# What makes a better antibody against Protein costars?

The target is Protein costars from Dictyostelium discoideum: MDVDHEVKELVKFIKKLGTKGADGKYSVKYGVLFNDDDVANFFEALVGTLKAAKKRGIITFQGEILLQRVHDNVDVILLKDE

The starting antibody Fv is: VH: EVQLVQSGAEVKKPGSSVKVSCKASGGTFRDYAISWVRQAPGQGLEWMGGIFPTYGLTNYAQKFQGRVTITADESTSTAYMELSSLRSEDTAVYYCARRPLDYYEFDIWGQGTLVTVSS VL: NFMLTQPHSVSESPGKTVTISCTRSSGSFKNRYIYWYQQRPGSAPTTVIYRMNQRPSGVPDRFSGSIDSSSNSASLTISGLKTEDEADYYCQSSDSRRTIVVFGGGTKLTVL

Backbone model:
Amino acid sequence: MDVDHEVKELVKFIKKLGTKGADGKYSVKYGVLFNDDDVANFFEALVGTLKAAKKRGIITFQGEILLQRVHDNVDVILLKDE
Amino acid sequence: EVQLVQSGAEVKKPGSSVKVSCKASGGTFRDYAISWVRQAPGQGLEWMGGIFPTYGLTNYAQKFQGRVTITADESTSTAYMELSSLRSEDTAVYYCARRPLDYYEFDIWGQGTLVTVSS
Amino acid sequence: NFMLTQPHSVSESPGKTVTISCTRSSGSFKNRYIYWYQQRPGSAPTTVIYRMNQRPSGVPDRFSGSIDSSSNSASLTISGLKTEDEADYYCQSSDSRRTIVVFGGGTKLTVL
């Protein structure tokens, strides 16, 4: 409901489902997020939450939006743990 | 102002196909999906399927899988819906509707296209 | 998939308040997006509520939306009914994982 709350929960999901790279940052494939049952039950508009988090500098990914089957292998990278 | 302008009414025989067009006037399909929704006389709204034109990604309602083909031409900002093996129960008004990719709201609707299937 | 169930018809007098329900058969409406459309005869639908409780520009504030999680239902409430509110009303939601769209069966509002 609240975008601030959704972004905070997104950070938790990226840490839960992703892996921490050699650079110390968590990263997860978009397809892994989209297909996770808890993510699907929490976010009805995951695309919008990802756009908001990227605009705030909390995450990054290549491109403007992420769609199932098109962007499944795009990395979502956590920039700030807040 | 963006408008969705659909092709004109059609009368078809059972067993034939129909292809309805939907052109965005005064705008583009960038960052939008196009859906097709039909309404039989005196009945409610029924989603048939949709397309993300920029990516060519389609989704169809199970009821119409195998009979409906939705396509788009981004260069002309036009989407198409083709329904095959027409039956009398396919008589309906067919709407196209635009949806932002980050919401599931249909914010702009076409005027509707009446397709009549009769012997 | 899930279904959205609406009453077939509701009626009320001008100036009064009416509530149109929309019940989801599976899954939860809690913190979920739901949309409401108005359709007058011979016209395409138009949005009156988006993202459960928000109004597009030009929709009067007498239209409001709400969610009741205990009954897994959404409601469209129209206060100060006017004769121009007489129309069909549809709720709509989507299953984002399957990228499908579901409409309710529609409710005919009569203002007498």

The site combines a largely helical stretch of the target, Phe34 to Lys51, with loop residues from Ile65 to His71 and the N-terminal Met1 and Glu6. HC and LC mark the antibody's heavy and light chains, each numbered sequentially. All structures and outcomes here are computed, not measured. Each step is compared with the template, the best design so far.

## 1. HC Asp102→Glu/LC Thr99→Glu

The starting design has no reliable pose, so the old residues' contacts are unknown. Are these substitutions likely to harm binding?

No, they are likely beneficial, and both enter the template. HC Glu102, in CDR-H3, lies against target Gly48 and forms a salt bridge with Lys51. LC Glu99, in CDR-L3, hydrogen-bonds to target Gln68. Glutamate's longer reach may help, but neither substitution can be credited alone.

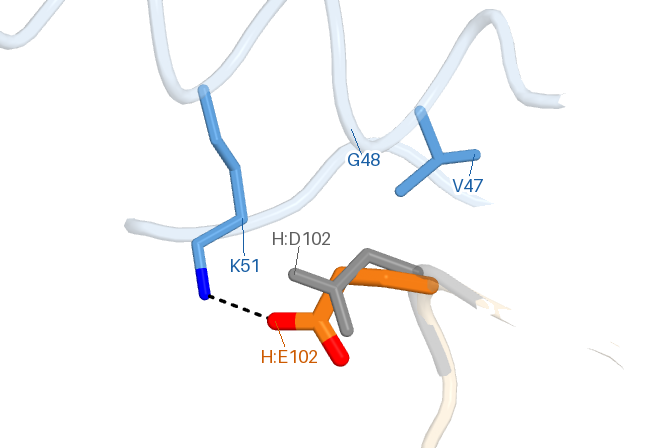
HC Asp102→Glu, old side chain gray and new orange, with target Val47, Gly48 and Lys51 in blue. In every panel, a dashed line is a polar contact in that particular model; only those that persist from model to model count as bonds in the text.

## 2. LC Ser96→Thr

This CDR-L3 serine hydrogen-bonds to the backbone of target Glu44. Is threonine a neutral change for binding?

No, it is predicted to be beneficial, and is kept. Threonine only brushes target Phe34, Glu44 and Gln68, but the LC Arg97 backbone gains a hydrogen bond to target Gln68. A small branched side chain may steady the loop.

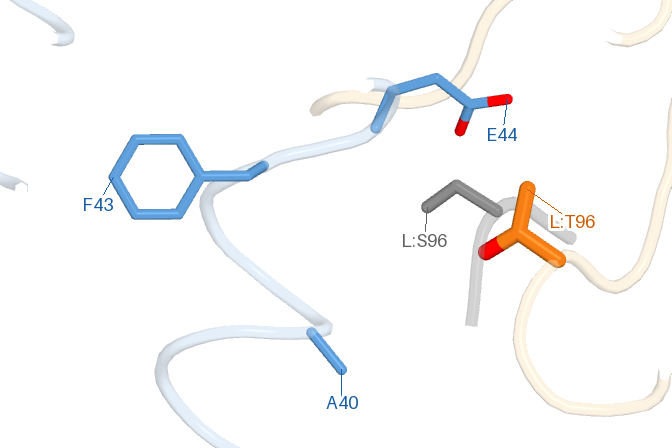
LC Ser96→Thr with target Ala40, Phe43 and Glu44.

## 3. HC Tyr55→Val

This CDR-H2 tyrosine rests on target Leu67, Val70 and His71. Does valine reduce the antibody's hold?

No, the predicted hold is about the same, and the template stays. Valine reaches only Leu67. HC Glu102 loses its salt bridge, but new ones from HC Arg30 and Asp31 to target Glu64 and Lys51, respectively, may compensate.

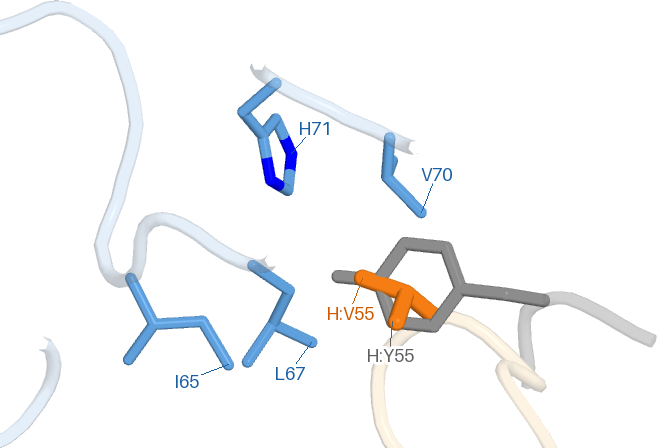
HC Tyr55→Val with target Ile65, Leu67, Val70 and His71.

## 4. LC Glu99→Trp

The glutamate hydrogen-bonds to target Gln68 and now pairs with Arg69. Would dropping the tryptophan variant mean missing a better binder?

No, predicted binding declines. The variant has no dependable pose, so contacts cannot explain why. The bulky ring may not fit beside this target loop.

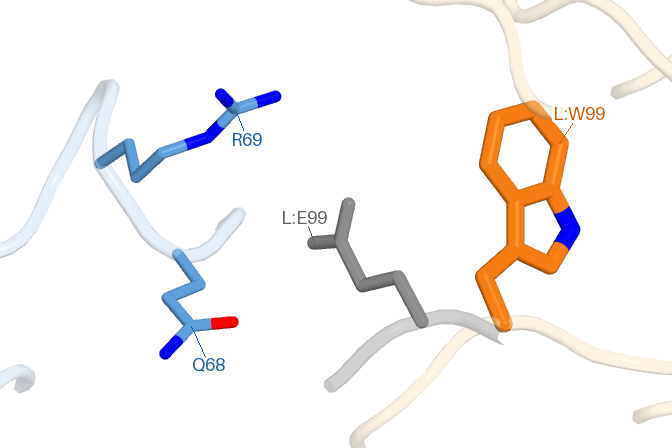
LC Glu99→Trp with target Gln68 and Arg69.

## 5. LC Tyr33→Lys

This CDR-L1 tyrosine lies against target Glu44. Is lysine likely to harm binding?

Yes, it is likely slightly harmful. Lysine still meets target Glu44 and adds a hydrogen bond to the Ala40 backbone, but LC Arg32 loses its bond to target Asn41, and some HC packing goes. The ring may support the surrounding interface better than a flexible chain.

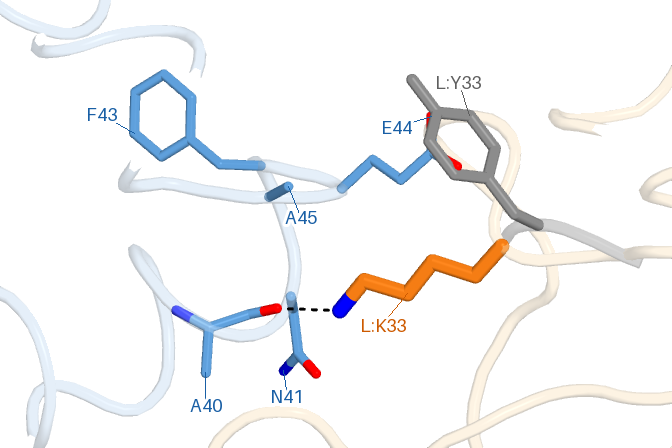
LC Tyr33→Lys with target Ala40, Asn41 and Glu44.

## 6. LC Ile34→Val

This CDR-L1 isoleucine makes no lasting target contact. Is valine neutral as far as binding goes?

Not quite: it is predicted to help slightly, and joins the template. Valine makes no lasting contact either, so the interface offers no explanation.

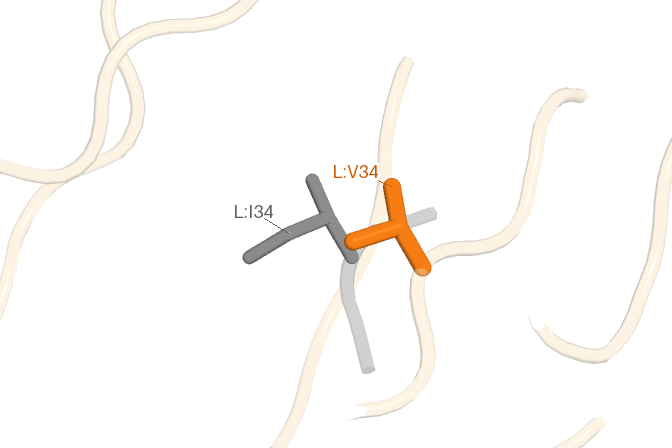
LC Ile34→Val, with no target residue close enough to draw.

## 7. HC Phe52→Ile

This CDR-H2 phenylalanine sits against target Leu67. Does isoleucine loosen the hold?

No, the modelled hold becomes firmer, and isoleucine is carried forward. It only grazes Leu67, while the HC Thr58 backbone gains a hydrogen bond to target Arg69. Removing the ring may let the two loops settle together.

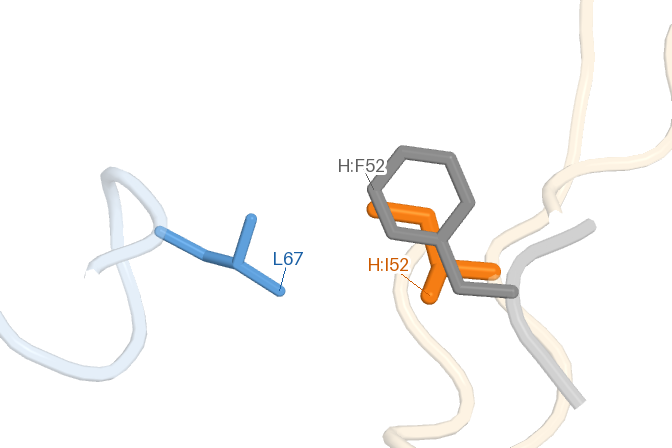
HC Phe52→Ile with target Leu67.

## 8. HC Glu102→Met/LC Arg32→Trp

HC Glu102 touches target Gly48 and Ile65 and pairs with Lys51. LC Arg32, in CDR-L1, pairs with target Glu44 and hydrogen-bonds to the Ala40 and Asn41 backbones. Would skipping these substitutions mean missing a better binder?

No, predicted binding falls sharply. The pose shifts: methionine lies among target Val3, Glu6, Gly48 and Thr49, tryptophan meets target Met1, and HC Tyr55 leaves its patch. Losing both salt bridges may unseat the antibody, though the two effects cannot be separated.

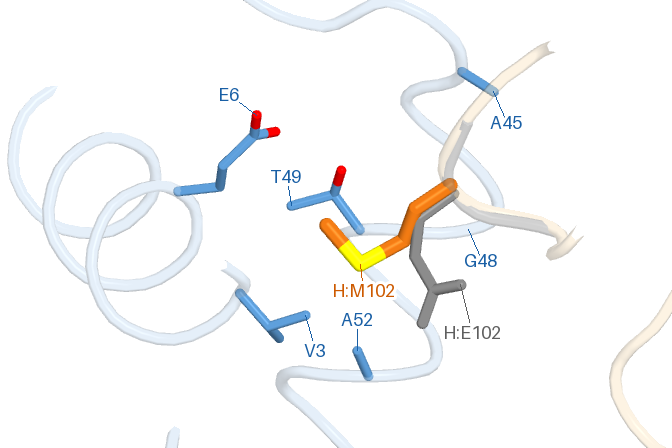
HC Glu102→Met, the old binder overlaid on the new pose, with target Val3, Glu6, Gly48 and Thr49.

## 9. LC Glu99→Gly

The glutamate engages target Gln68 and Arg69. Is removing its side chain likely to be harmful?

No, it is likely neutral, and the template stands. Glycine has no steady contact, and two backbone hydrogen bonds to that target loop disappear, while HC Asn59 gains one to target Arg69. The glutamate's contacts appear dispensable, suggesting that tryptophan's problem is bulk.

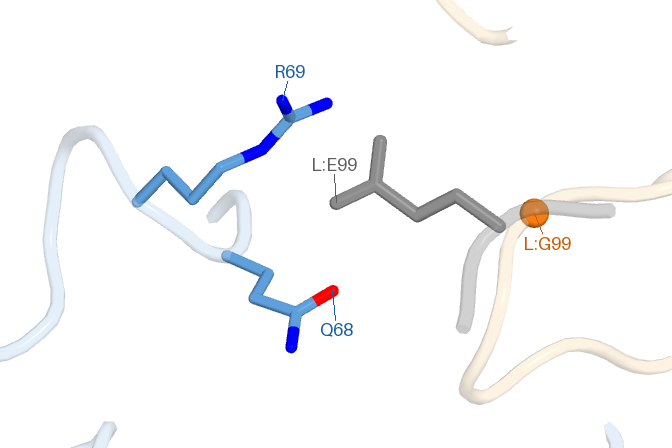
LC Glu99→Gly with target Gln68 and Arg69.

## 10. LC Tyr33→Asn/LC Thr96→Ile

Both old residues rest against target Glu44. Is replacing them neutral for binding?

No, it is predicted to be detrimental. Asparagine hydrogen-bonds to target Glu44 and isoleucine reaches Glu44 and Ala45, but CDR-H3 loses packing on target Leu67 and Gly48. The local gains may cost fit elsewhere, and either substitution could be responsible.

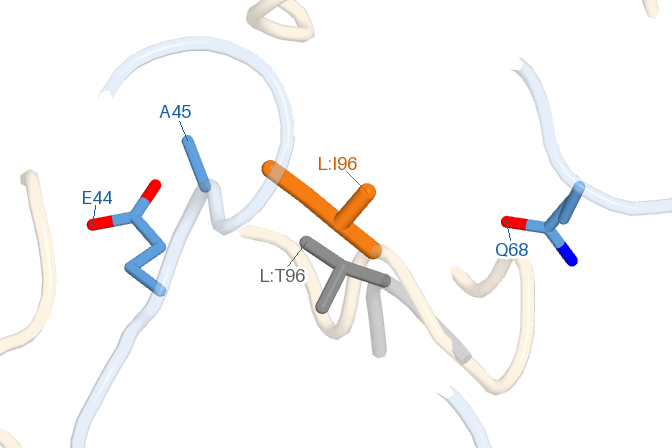
LC Thr96→Ile with target Glu44, Ala45 and Gln68.

## 11. LC Arg32→Lys

The arginine engages target Glu44 and the Ala40 and Asn41 backbones. Does lysine reduce the hold?

No, the predicted hold is essentially unaffected, and the template keeps arginine. Lysine gives up the backbone hydrogen bonds but retains the Glu44 salt bridge, suggesting that charge matters most here.

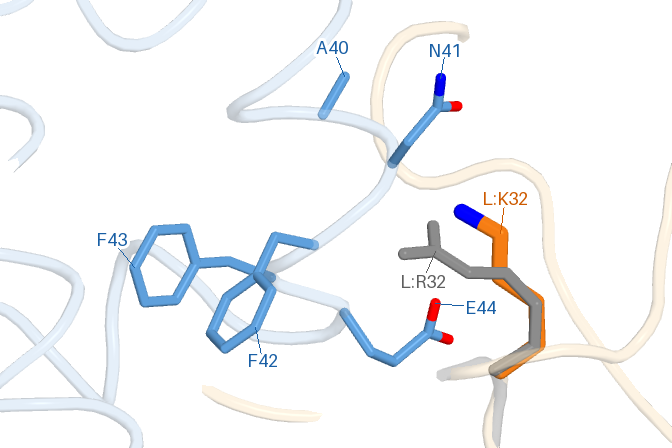
LC Arg32→Lys with target Ala40, Asn41 and Glu44.

## 12. LC Arg97→Trp

This CDR-L3 arginine lies on target Phe34 and Ala40, pairs with Asp37 and hydrogen-bonds to the Asn35 backbone. Its own backbone bonds to target Gln68. Would leaving out the tryptophan variant mean missing a better binder?

No, computed binding declines steeply. Tryptophan rests on target Asn35 and Ala40 but makes none of those polar contacts. A large ring apparently cannot replace arginine's charged, hydrogen-bonding tip.

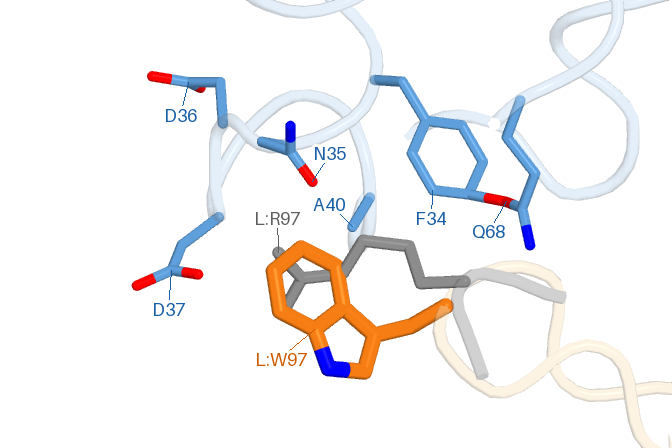
LC Arg97→Trp with target Phe34, Asn35, Asp37 and Ala40.

## 13. LC Arg97→Asn

The same arginine spans target Phe34, Asn35, Asp37, Ala40 and Gln68. Is asparagine likely to harm binding?

Yes, it is likely very harmful. Asparagine only skims target Phe34 and Gln68. Taken with tryptophan, this suggests that the position needs both reach and positive charge to meet target Asp37.

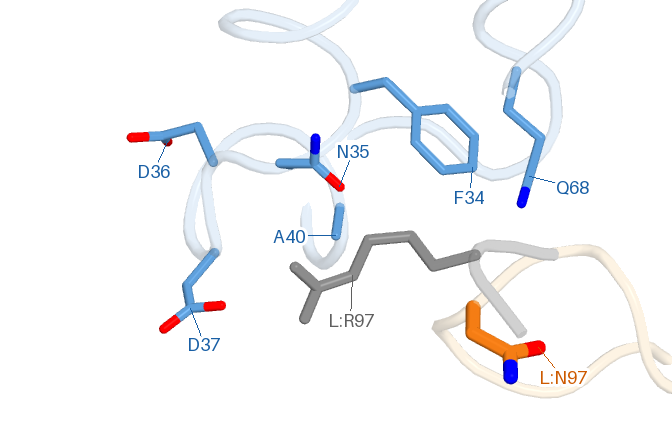
LC Arg97→Asn with target Phe34, Asp37 and Gln68.

## 14. LC Ile100→Val

This CDR-L3 isoleucine has no persistent target contact. Is valine a neutral change?

No, it is predicted to be slightly detrimental. Valine also lacks steady contact, but neighbouring LC Glu99 loses its hydrogen bond to target Gln68, perhaps reflecting a small change in loop shape.

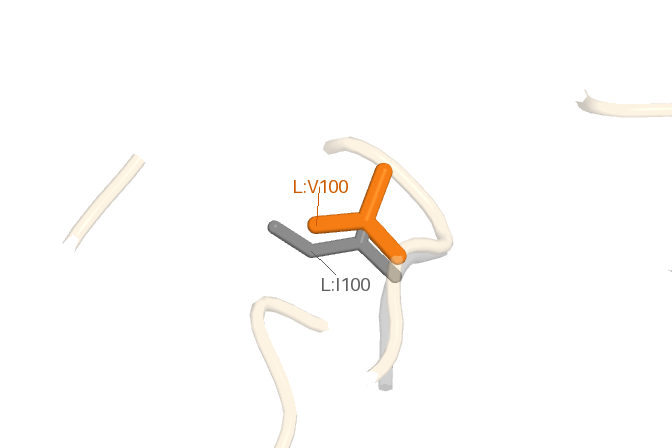
LC Ile100→Val, with no target residue near enough to show.

## 15. LC Arg32→Lys/LC Thr96→Val

Both old residues touch target Glu44, and the arginine also bonds to Ala40 and Asn41. Do these substitutions weaken the hold?

No, the modelled hold is much the same, and the template is unchanged. Lysine keeps the salt bridge and the bond to target Ala40, while valine lightly touches target Phe34, Glu44 and Gln68. Valine resembles threonine in shape, so the hydroxyl seems unnecessary.

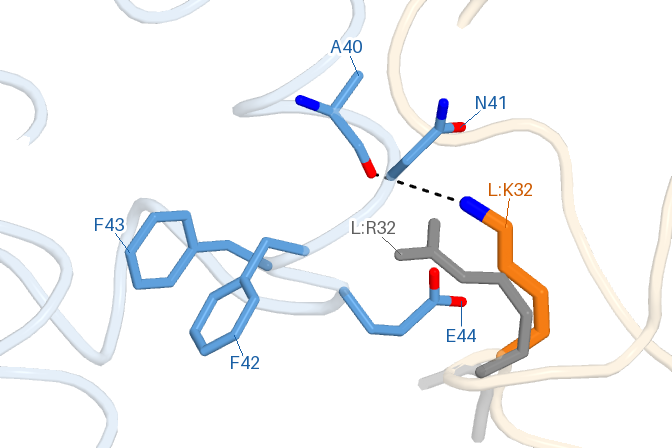
LC Arg32→Lys with target residues Ala40 through Glu44.

## 16. HC Leu57→Ala

This CDR-H2 leucine leans on target Val70. Would passing over alanine mean missing a better binder?

No, predicted binding slips slightly. Alanine hardly reaches Val70, probably giving up a small hydrophobic contribution.

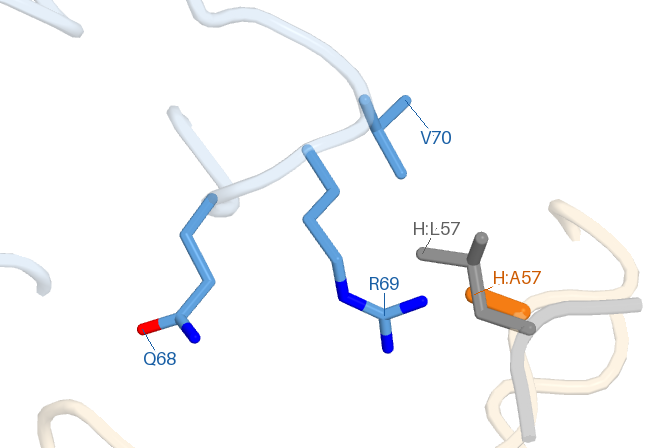
HC Leu57→Ala with target Gln68, Arg69 and Val70.

## 17. HC Arg99→Asn

This CDR-H3 arginine makes no consistent target contact. Is asparagine likely to harm binding?

Yes, it is likely harmful. Asparagine makes none either, yet HC Leu57, Thr58 and Leu101 lose contacts with target Val70, Arg69 and Leu67, respectively. The arginine may help position the HC loops from behind the interface.

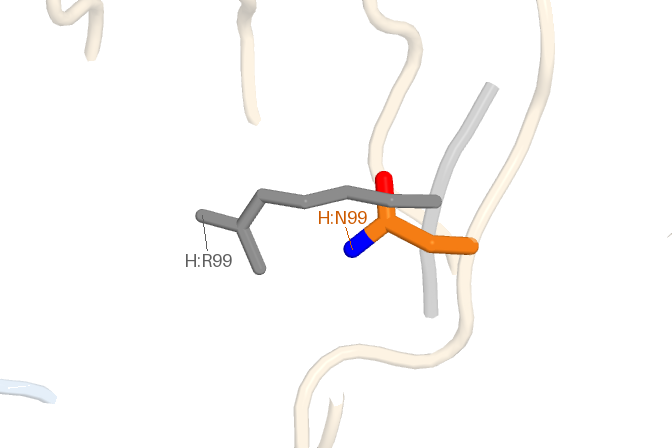
HC Arg99→Asn, with no target residue within drawing range.

## 18. LC Arg32→Leu

The arginine pairs with target Glu44 and bonds to the Ala40 and Asn41 backbones. Is leucine neutral for binding?

No, it is expected to be detrimental. Leucine merely brushes target Met1, and LC Lys30 moves in on target Ala40, Asn41 and Glu44 without making up the loss. Since lysine is tolerated at LC position 32, the missing charge is the likely cause.

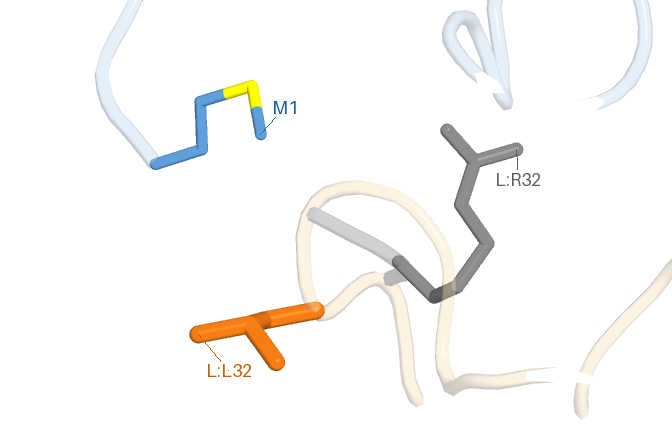
LC Arg32→Leu, the old binder overlaid on the new pose, with target Met1.

## 19. LC Ser94→Asn

This CDR-L3 serine hydrogen-bonds to target Glu44. Does asparagine reduce the hold?

Yes, the predicted hold is reduced. The hydrogen bond survives, but LC Arg32 loses its packing against target Glu44, and HC contacts with target Leu67 and Arg69 go. The larger side chain may crowd this spot.

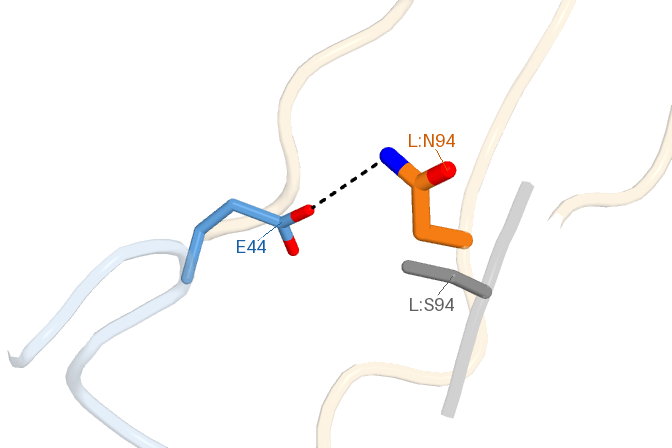
LC Ser94→Asn with target Glu44.

## Which design comes out best?

The template from step 7 is predicted to bind far better than the start, with a moderately confident interface. It carries HC Phe52→Ile/HC Asp102→Glu/LC Ile34→Val/LC Ser96→Thr/LC Thr99→Glu.

Its sequence is: VH: EVQLVQSGAEVKKPGSSVKVSCKASGGTFRDYAISWVRQAPGQGLEWMGGIIPTYGLTNYAQKFQGRVTITADESTSTAYMELSSLRSEDTAVYYCARRPLEYYEFDIWGQGTLVTVSS VL: NFMLTQPHSVSESPGKTVTISCTRSSGSFKNRYVYWYQQRPGSAPTTVIYRMNQRPSGVPDRFSGSIDSSSNSASLTISGLKTEDEADYYCQSSDTRREIVVFGGGTKLTVL

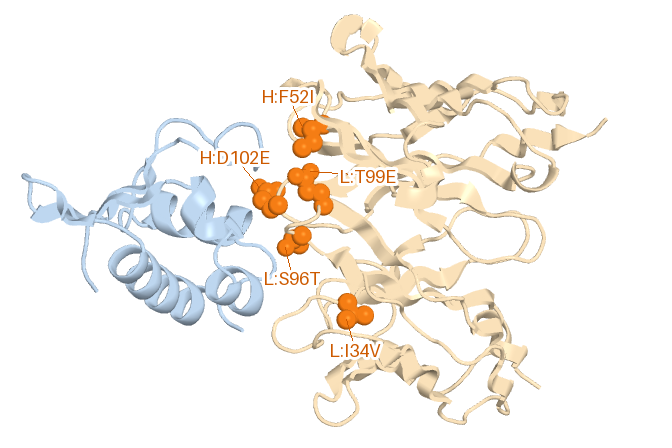
The final complex, target pale blue and binder pale orange, with side chains changed from the start as orange spheres.

## What does this target want from a binder?

The predictions favor long, positive side chains facing the target's acids: LC Arg97 at target Asp37, and arginine or lysine at LC position 32 for target Glu44. Around that glutamate, they favor LC Tyr33, a compact LC Ser94, and threonine or valine at LC position 96.

In the modelled interface, HC Glu102 pairs with target Lys51, while HC Tyr55, Leu57 and Leu101 cover the hydrophobic patch of target Ile65, Leu67 and Val70. Valine is tolerated at HC position 55, and isoleucine is preferred to phenylalanine at HC position 52.

The predictions argue against removing either of those LC positive charges, placing tryptophan at LC position 99, or assuming that residues without steady target contact, such as HC Arg99, are free to change.